Fitting a nanobody to a MoaD/ThiS family protein

A lysine sits in a loop just past the end of a helix, offering a positive charge, a long greasy stem and an accessible backbone. It belongs to our target, a MoaD/ThiS family protein from the TACK group of archaea. Every structure here is a model, so every effect on binding is a prediction.

Target: MKEIKVRIYPDLKNVMVIEVNTLSVKEVLETLKDVLKLQGQYVIVKNGKILGDEEYISNHDEITLVPVIEGG

Starting nanobody: QVQLVESGGGSVQAGGSLRLSCVASGDISSVDTMGWFRQAPGKEREGVAALNTDSGIKYYADSVKGRFTVSLDNAKNTVYLQMNSLKPEDTALYYCAAIDKDSNFVYYAESVSYWGQGTQVTVSA

Modelled complex:
Amino acid sequence: MKEIKVRIYPDLKNVMVIEVNTLSVKEVLETLKDVLKLQGQYVIVKNGKILGDEEYISNHDEITLVPVIEGG
Amino acid sequence: QVQLVESGGGSVQAGGSLRLSCVASGDISSVDTMGWFRQAPGKEREGVAALNTDSGIKYYADSVKGRFTVSLDNAKNTVYLQMNSLKPEDTALYYCAAIDKDSNFVYYAESVSYWGQGTQVTVSA
């Protein structure tokens, strides 16, 4: 079993520990959107860097979900 | 309408264990997340642990991970919170929560569709 620590911008003090089946960025984003009922698009930020869909997170990593704001 | 009834609260010394139960009844077909929040005196109600009933995925507050376990008995419509290695700072009123499929962002109390009445947990040093 794998787990990650998740914060959701802008609430950076509130850390959740979520059990996940995969560490692929793409699949983690899909899982978190579904489980946490997030609206819109998000990116994963780790250590100040936006991670791409083809990248992987490490077990026990702490990540931040940041909403993607699209202009008109 | 969904009704949630908690039980299992009580007083225990630090290091001890308690198991909370929450029985759900009524029309639960719209609910896909069940879990626990807690509120200590003078503090806001905060999320403790929850699970998605379809996927089985669980999530926890960082402060309780490794000590608390949330689980579901589908046959009894009962969600449990196993609390081990209890600390005085775990003292709070613990609420069962159920969240509808169409709610937004389930971590905050504002997203909760149904609340139980609460069960007190007191942990003495």

Numbering runs sequentially along each chain, without an antibody scheme. That lysine is target Lys37, paired with binder Asp32 in CDR1. CDR2 covers the helix end at target Val35 and Leu36, binder residues 58 to 65 run along the target stretch from Val15 to Glu19, and CDR3 reaches from target Lys37 to Asp11.

Each mutant adds several binder swaps to the template, the best design so far, so no swap can be judged alone.

Is Ser55Asp/Lys101Arg/Ser103Arg an affinity-maturing change? Result: no, predicted affinity erodes sharply. The model cannot place this mutant reliably. Plausibly, Asp55 in CDR2 is repelled by target Asp34, and the CDR3 arginines by target Lys37.

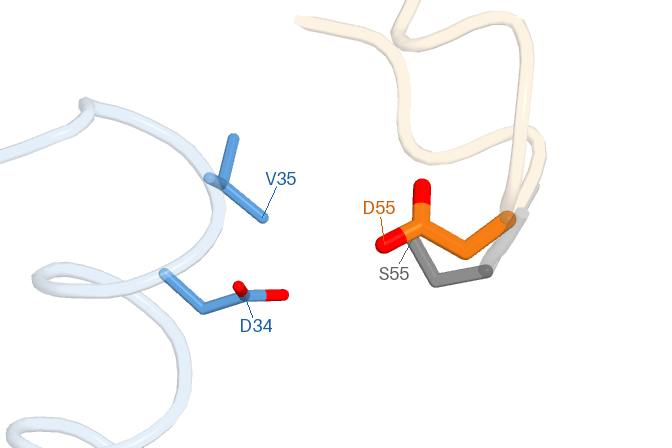
Ser55Asp near target Asp34 and Val35, with the old side chain gray, the new one orange and target residues blue. Throughout, dashed lines are the polar contacts of just the one model drawn; only those that persist from model to model count as bonds in the text.

How would Ser103Arg/Asn104Thr/Tyr108Phe fare against the template? Result: likely far worse. Arg103 only grazes target Lys37, as serine did. Thr104 and Phe108 still touch target Gln39 and Asp11 respectively, but lose their hydrogen bonds. Phenylalanine has no hydroxyl to offer the aspartate.

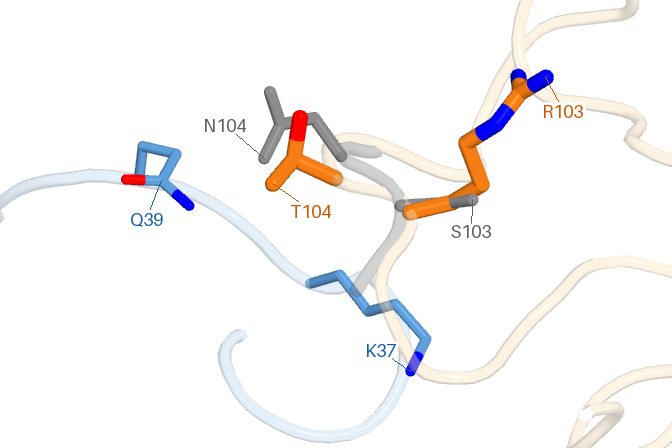
Asn104Thr and Ser103Arg with target Lys37 and Gln39.

Does Asp32Glu/Tyr107Lys/Tyr108Asn make a better or a worse binder? Result: a much worse one, by prediction. No dependable docking emerges. The mutant gives up the CDR3 rings lying against target Asn14, Met16 and Asp11, and lengthens the acid facing Lys37.

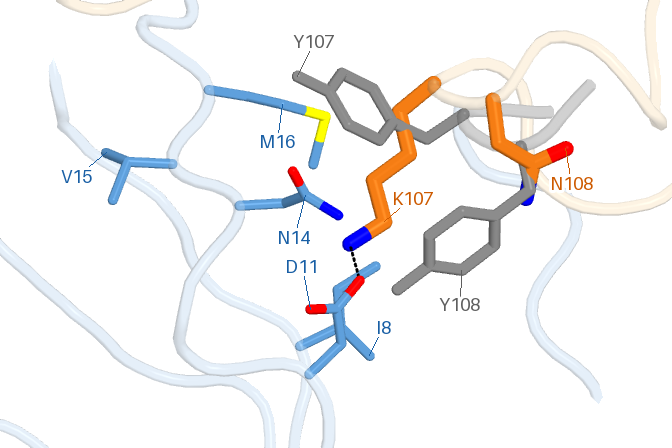
Tyr107Lys and Tyr108Asn with target Asp11, Asn14 and Met16.

Would one expect Ile57Pro/Tyr59His/Phe105Tyr to bind less well? Result: yes, far weaker binding is expected. Its placement is uncertain. All the replaced residues had nonpolar partners, including target Ile18, Val35 and Leu36 for Tyr59, which may suit a smaller, more polar histidine poorly.

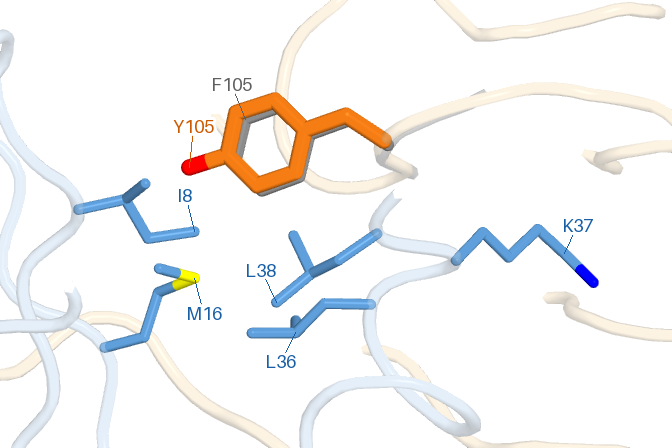
Phe105Tyr among target Ile8, Met16, Leu36 and Leu38.

Tighter or looser after Asp100Leu/Val106Pro/Tyr107Trp? Result: tighter, in the model. Trp107 keeps tyrosine's contact with target Met16 and adds a hydrogen bond to Asn14, presumably through its ring NH. Pro106 still rests against target Leu36 and Lys37; it forfeits valine's backbone bond to Leu36 but may stiffen CDR3. Leu100 has no lasting partner. This becomes the template.

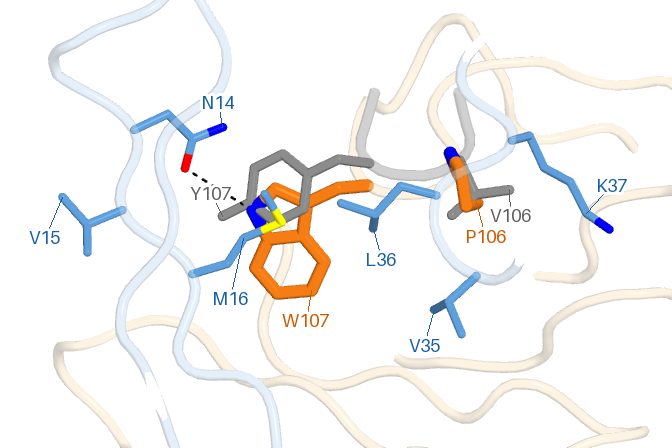
Val106Pro and Tyr107Trp with target Asn14, Met16, Leu36 and Lys37.

Is Asn52Phe/Phe105Ile/Pro106Trp neutral? Result: no, it is predicted to be very detrimental. The complex is too uncertain to read. Large rings replace compact residues lying against target Val35, Leu36 and Lys37, so crowding is one possibility.

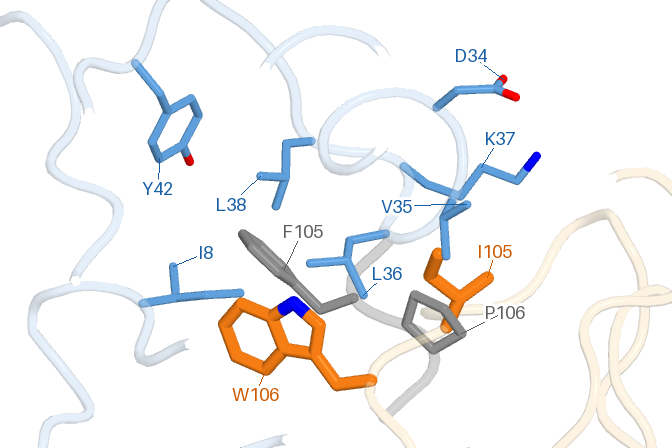
Phe105Ile and Pro106Trp with target Ile8, Leu36 and Lys37.

Does Asp32Leu/Asn52Arg/Tyr59Leu mature affinity? Result: no, computed affinity drops steeply. Arg52 gains a salt bridge to target Asp34, but Leu32 cannot keep the one to Lys37, and Leu59 no longer reaches target Leu36. The losses apparently outweigh the gain.

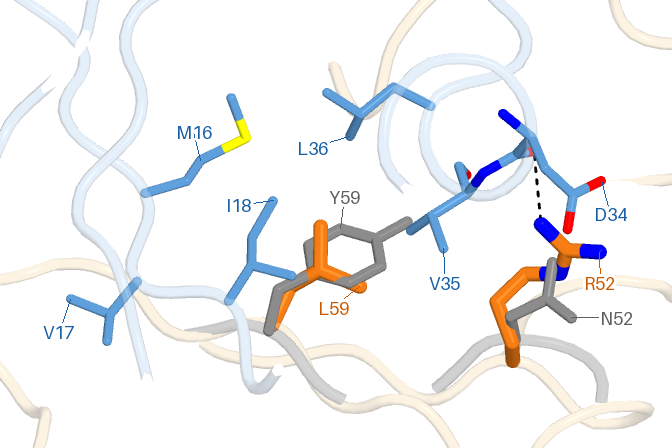
Tyr59Leu and Asn52Arg with target Ile18, Asp34, Val35 and Leu36.

How would Tyr59Lys/Phe105Glu/Pro106Tyr compare with the template? Result: likely much worse. The model settles on no trustworthy arrangement. Charges replace rings that covered target Ile18, Val35 and Ile8, and burying charge on such surfaces is usually costly.

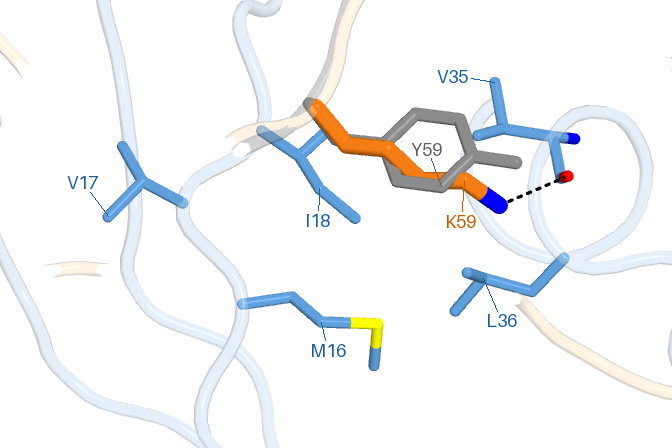
Tyr59Lys facing target Ile18, Val35 and Leu36.

Better or worse with Ile28Leu/Asp54Gly/Asn104Gly? Result: a better predicted binder. Positions 28 and 54 make no stable contact before or after, and Gly104 gives up the hydrogen bond to target Gln39. Neighboring Phe105 trades contact with target Leu38, and a backbone bond to Leu36, for packing against Met16 and Leu36. Glycine may let the loop resettle. These swaps join the template.

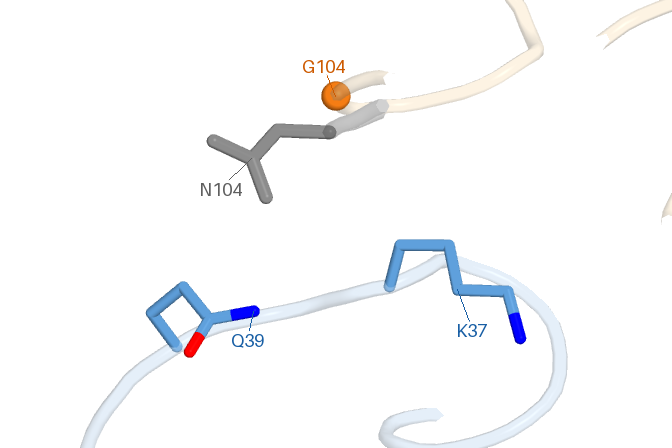
Asn104Gly near target Lys37 and Gln39.

Should we anticipate weaker binding from Ile57Leu/Phe105Trp/Trp107Tyr? Result: yes, much weaker binding is predicted. There is no reliable complex to inspect. Tryptophan may be too bulky between target Ile8, Met16 and Leu36, and the Trp107 that bonded to target Asn14 is gone.

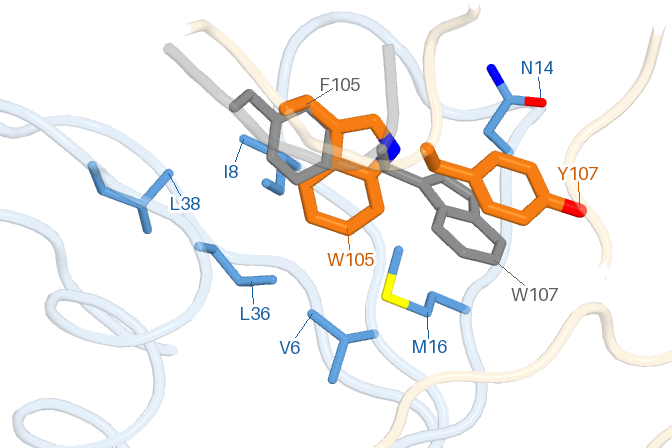
Phe105Trp and Trp107Tyr with target Ile8, Asn14, Met16 and Leu36.

Tighter or looser with Gly104Arg/Phe105Tyr/Pro106Phe? Result: far looser, as modeled. Arg104 reaches target Gln39, but Tyr105 leaves phenylalanine's place against Ile8 and Met16, and Phe106 keeps Leu36 while losing Lys37. The added bulk seems to unseat this part of CDR3.

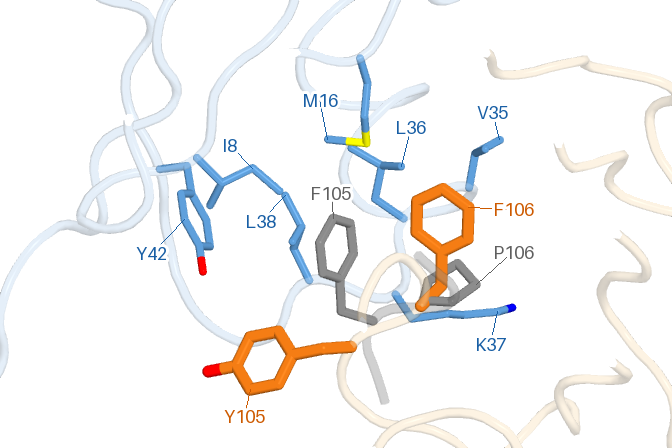
Phe105Tyr and Pro106Phe with target Ile8, Met16, Leu36 and Lys37.

Is Ser30Asn/Ser55Arg/Phe105Asn neutral for binding? Result: no, it is predicted to be beneficial. Where serine only brushed target Val35, Arg55 lies along Thr31 and forms a salt bridge with Asp34. Binder Ile57 also picks up Thr31, and Leu100 bonds to Lys37 through its backbone. Asn105 keeps only target Leu36, and Asn30 has no regular partner. The new charge pair may more than repay the lost ring. This is now the template.

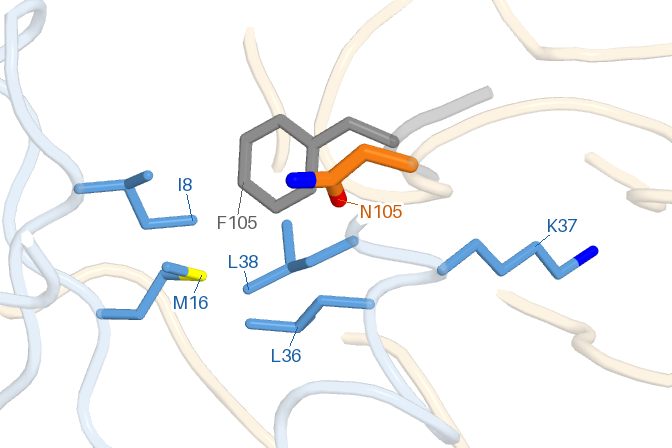
Phe105Asn with target Ile8, Met16 and Leu36.

Would Asn52Leu/Ile57Leu/Tyr108Phe count as affinity maturation? Result: no, predicted affinity falls a long way. Leu52 keeps target Val35, while Leu57 shifts from Thr31 toward Ile18. Phe108 loses the hydrogen bond to target Asp11, and Trp107 loses its bond to Asn14. The extra nonpolar contact does not seem to compensate.

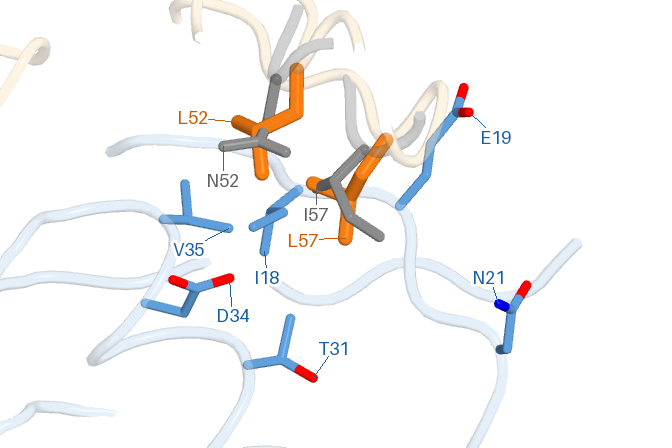
Ile57Leu and Asn52Leu with target Ile18, Thr31 and Val35.

How would the binder fare carrying Ile99Tyr/Lys101Ser/Pro106Gln? Result: likely worse than the template. Positions 99 and 101 have little contact either way. Gln106 restores a backbone bond to target Leu36, and Asn105 gains backbone bonds too, but Arg55 and Ile57 leave target Thr31. Proline's rigidity may be worth more than those bonds.

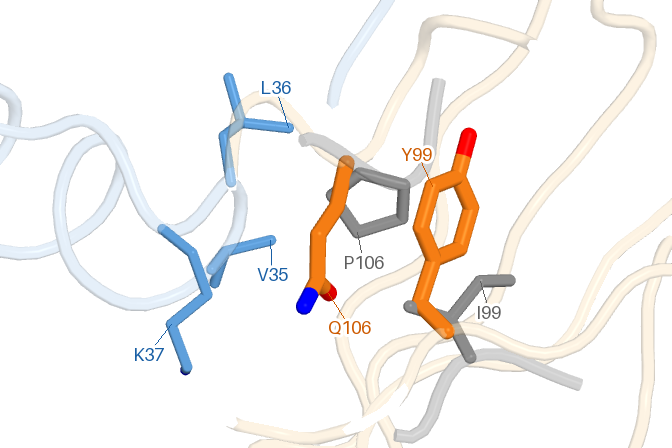
Pro106Gln and Ile99Tyr with target Leu36 and Lys37.

Is Asp32Val/Tyr59Trp/Trp107Ala a better or a worse binder? Result: a far worse one, by computation. No credible fit appears. Valine cannot pair with target Lys37, alanine offers little to Asn14 or Met16, and tryptophan may overfill the space at Ile18.

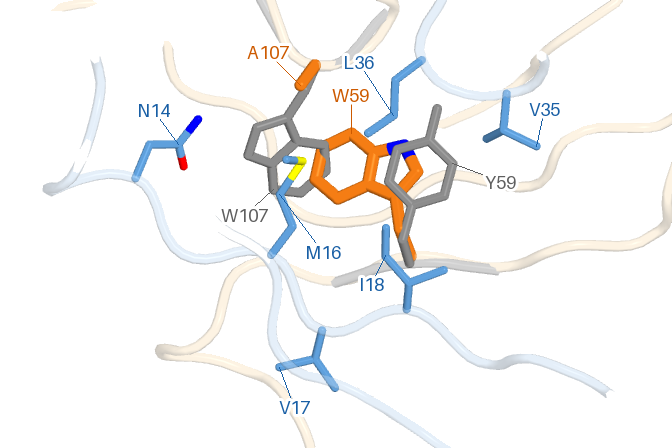
Tyr59Trp and Trp107Ala with target Asn14, Met16, Ile18 and Val35.

Is Asp32Gln/Pro106Gln/Tyr108Gln expected to bind less well? Result: yes, the predicted loss is large. Gln32 hydrogen-bonds to target Lys37 and the helix backbone, but the salt bridge is gone. Gln106 again bonds to target Leu36, CDR2 again leaves Thr31, and Gln108 loses Asp11. Neutral amides look like poor substitutes here.

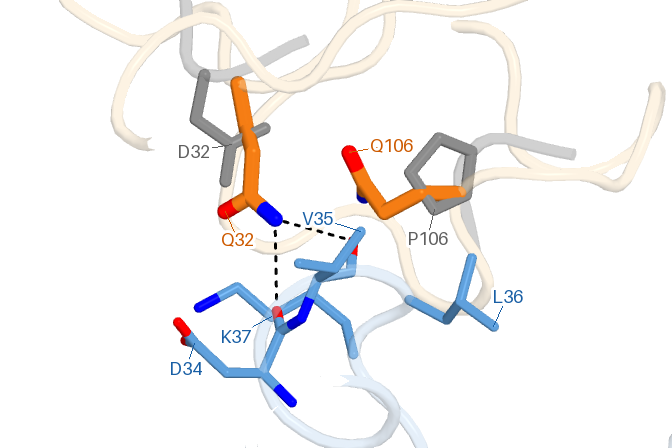
Pro106Gln and Asp32Gln with target Asp34, Val35, Leu36 and Lys37.

Tighter or looser after Asn52Lys/Leu100Asp/Asn105Leu? Result: much looser, the model predicts. Asp100 and Leu105 keep their predecessors' contacts with target Lys37 and Leu36. Lys52 trades target Val35 for a salt bridge to Asp34, while Arg55 loses its packing on the helix. The positive side chains may compete for that acid.

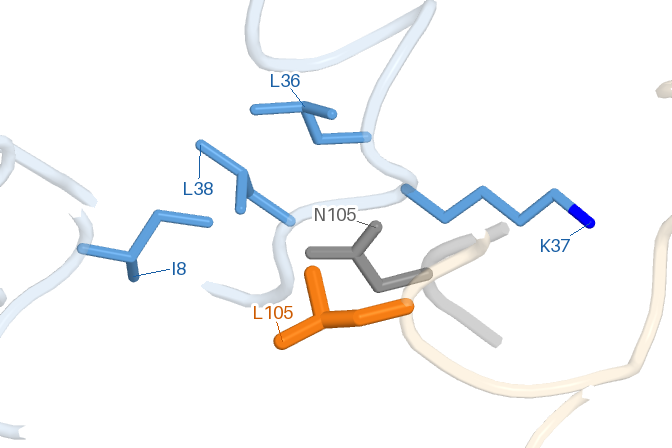
Asn105Leu with target Ile8, Leu36 and Leu38.

Is Asn52Trp/Tyr59Val/Lys101Asp a neutral change? Result: no, it is computed to be strongly detrimental. Trp52 spreads over target Val35 and Leu36, but Val59 and Ile57 lose their hold on the helix, perhaps displaced by the big ring. Asp101, like lysine, only skims target Lys37.

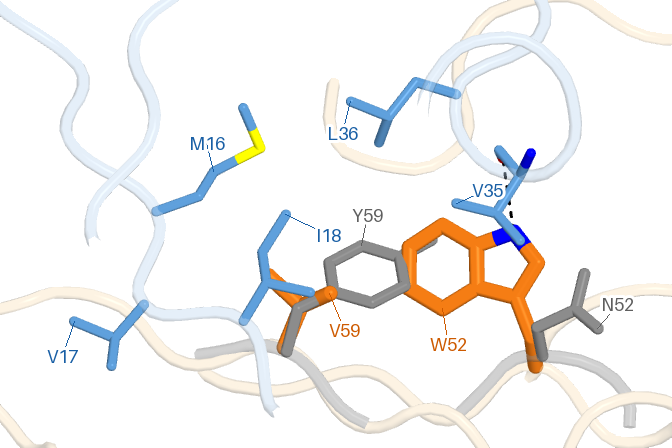
Tyr59Val and Asn52Trp with target Ile18, Val35 and Leu36.

Does Arg55Lys/Ile99Tyr/Leu100Glu improve affinity? Result: no, modeled affinity declines. Lys55 keeps the salt bridge to target Asp34 but misses Thr31, which arginine's broader head covered. Tyr99 remains marginal, and Glu100 keeps the backbone bond to target Lys37. A new bond from binder Ser103 to Lys37 apparently falls short of compensating.

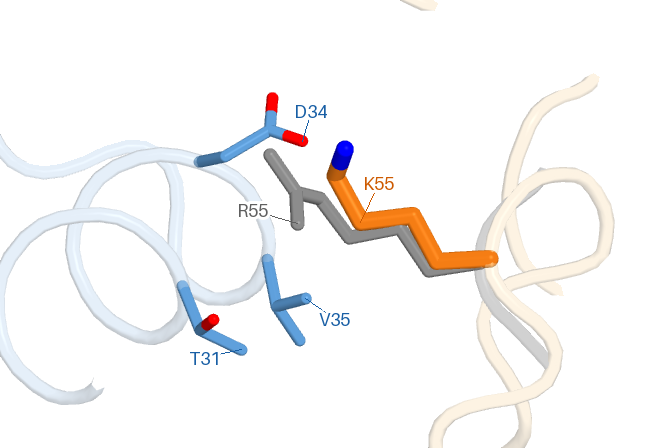
Arg55Lys with target Thr31, Asp34 and Val35.

The best design carries Ile28Leu/Ser30Asn/Asp54Gly/Ser55Arg/Asp100Leu/Asn104Gly/Phe105Asn/Val106Pro/Tyr107Trp. It is predicted to bind far better than the start, with a confidently modeled interface.

Best design: QVQLVESGGGSVQAGGSLRLSCVASGDLSNVDTMGWFRQAPGKEREGVAALNTGRGIKYYADSVKGRFTVSLDNAKNTVYLQMNSLKPEDTALYYCAAILKDSGNPWYAESVSYWGQGTQVTVSA

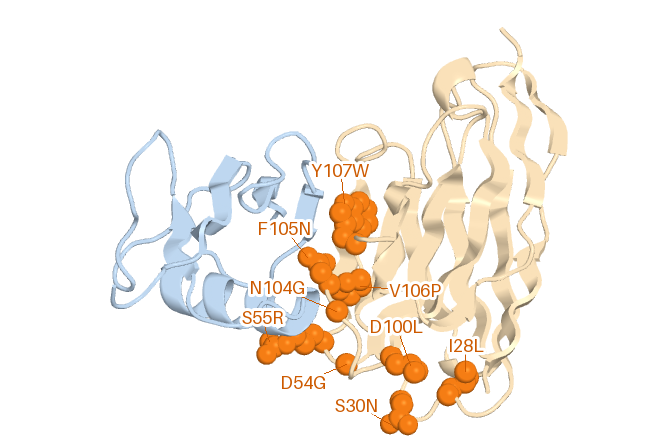
The final complex, with the target pale blue, the binder pale orange and the changed side chains as orange spheres.

So what does this target want? The predictions favor matched charges at the helix end: binder Asp32 for target Lys37, and Arg55 for Asp34 and Thr31. They favor Ile57 and Tyr59 over target Val35, with the tyrosine also spanning Ile18 and Leu36, and a compact Asn52 alongside. Never swapped, binder Lys58, Tyr60 and Asp62 bond to the target backbone, while Asp62 and Lys65 pair with target Lys5, Glu3 and Glu19.

In CDR3, they favor a compact Gly104, Asn105 and Pro106 by target Leu36 and Lys37, followed by rings that can hydrogen-bond: Trp107 for Asn14 and Met16, and Tyr108 for Asp11. Since the swaps came in groups, these preferences are inferences. The predictions argue against bulk at binder positions 52 and 106, against replacing Asp32, Tyr59 or Tyr108, and against buying a new contact at the expense of those already in place.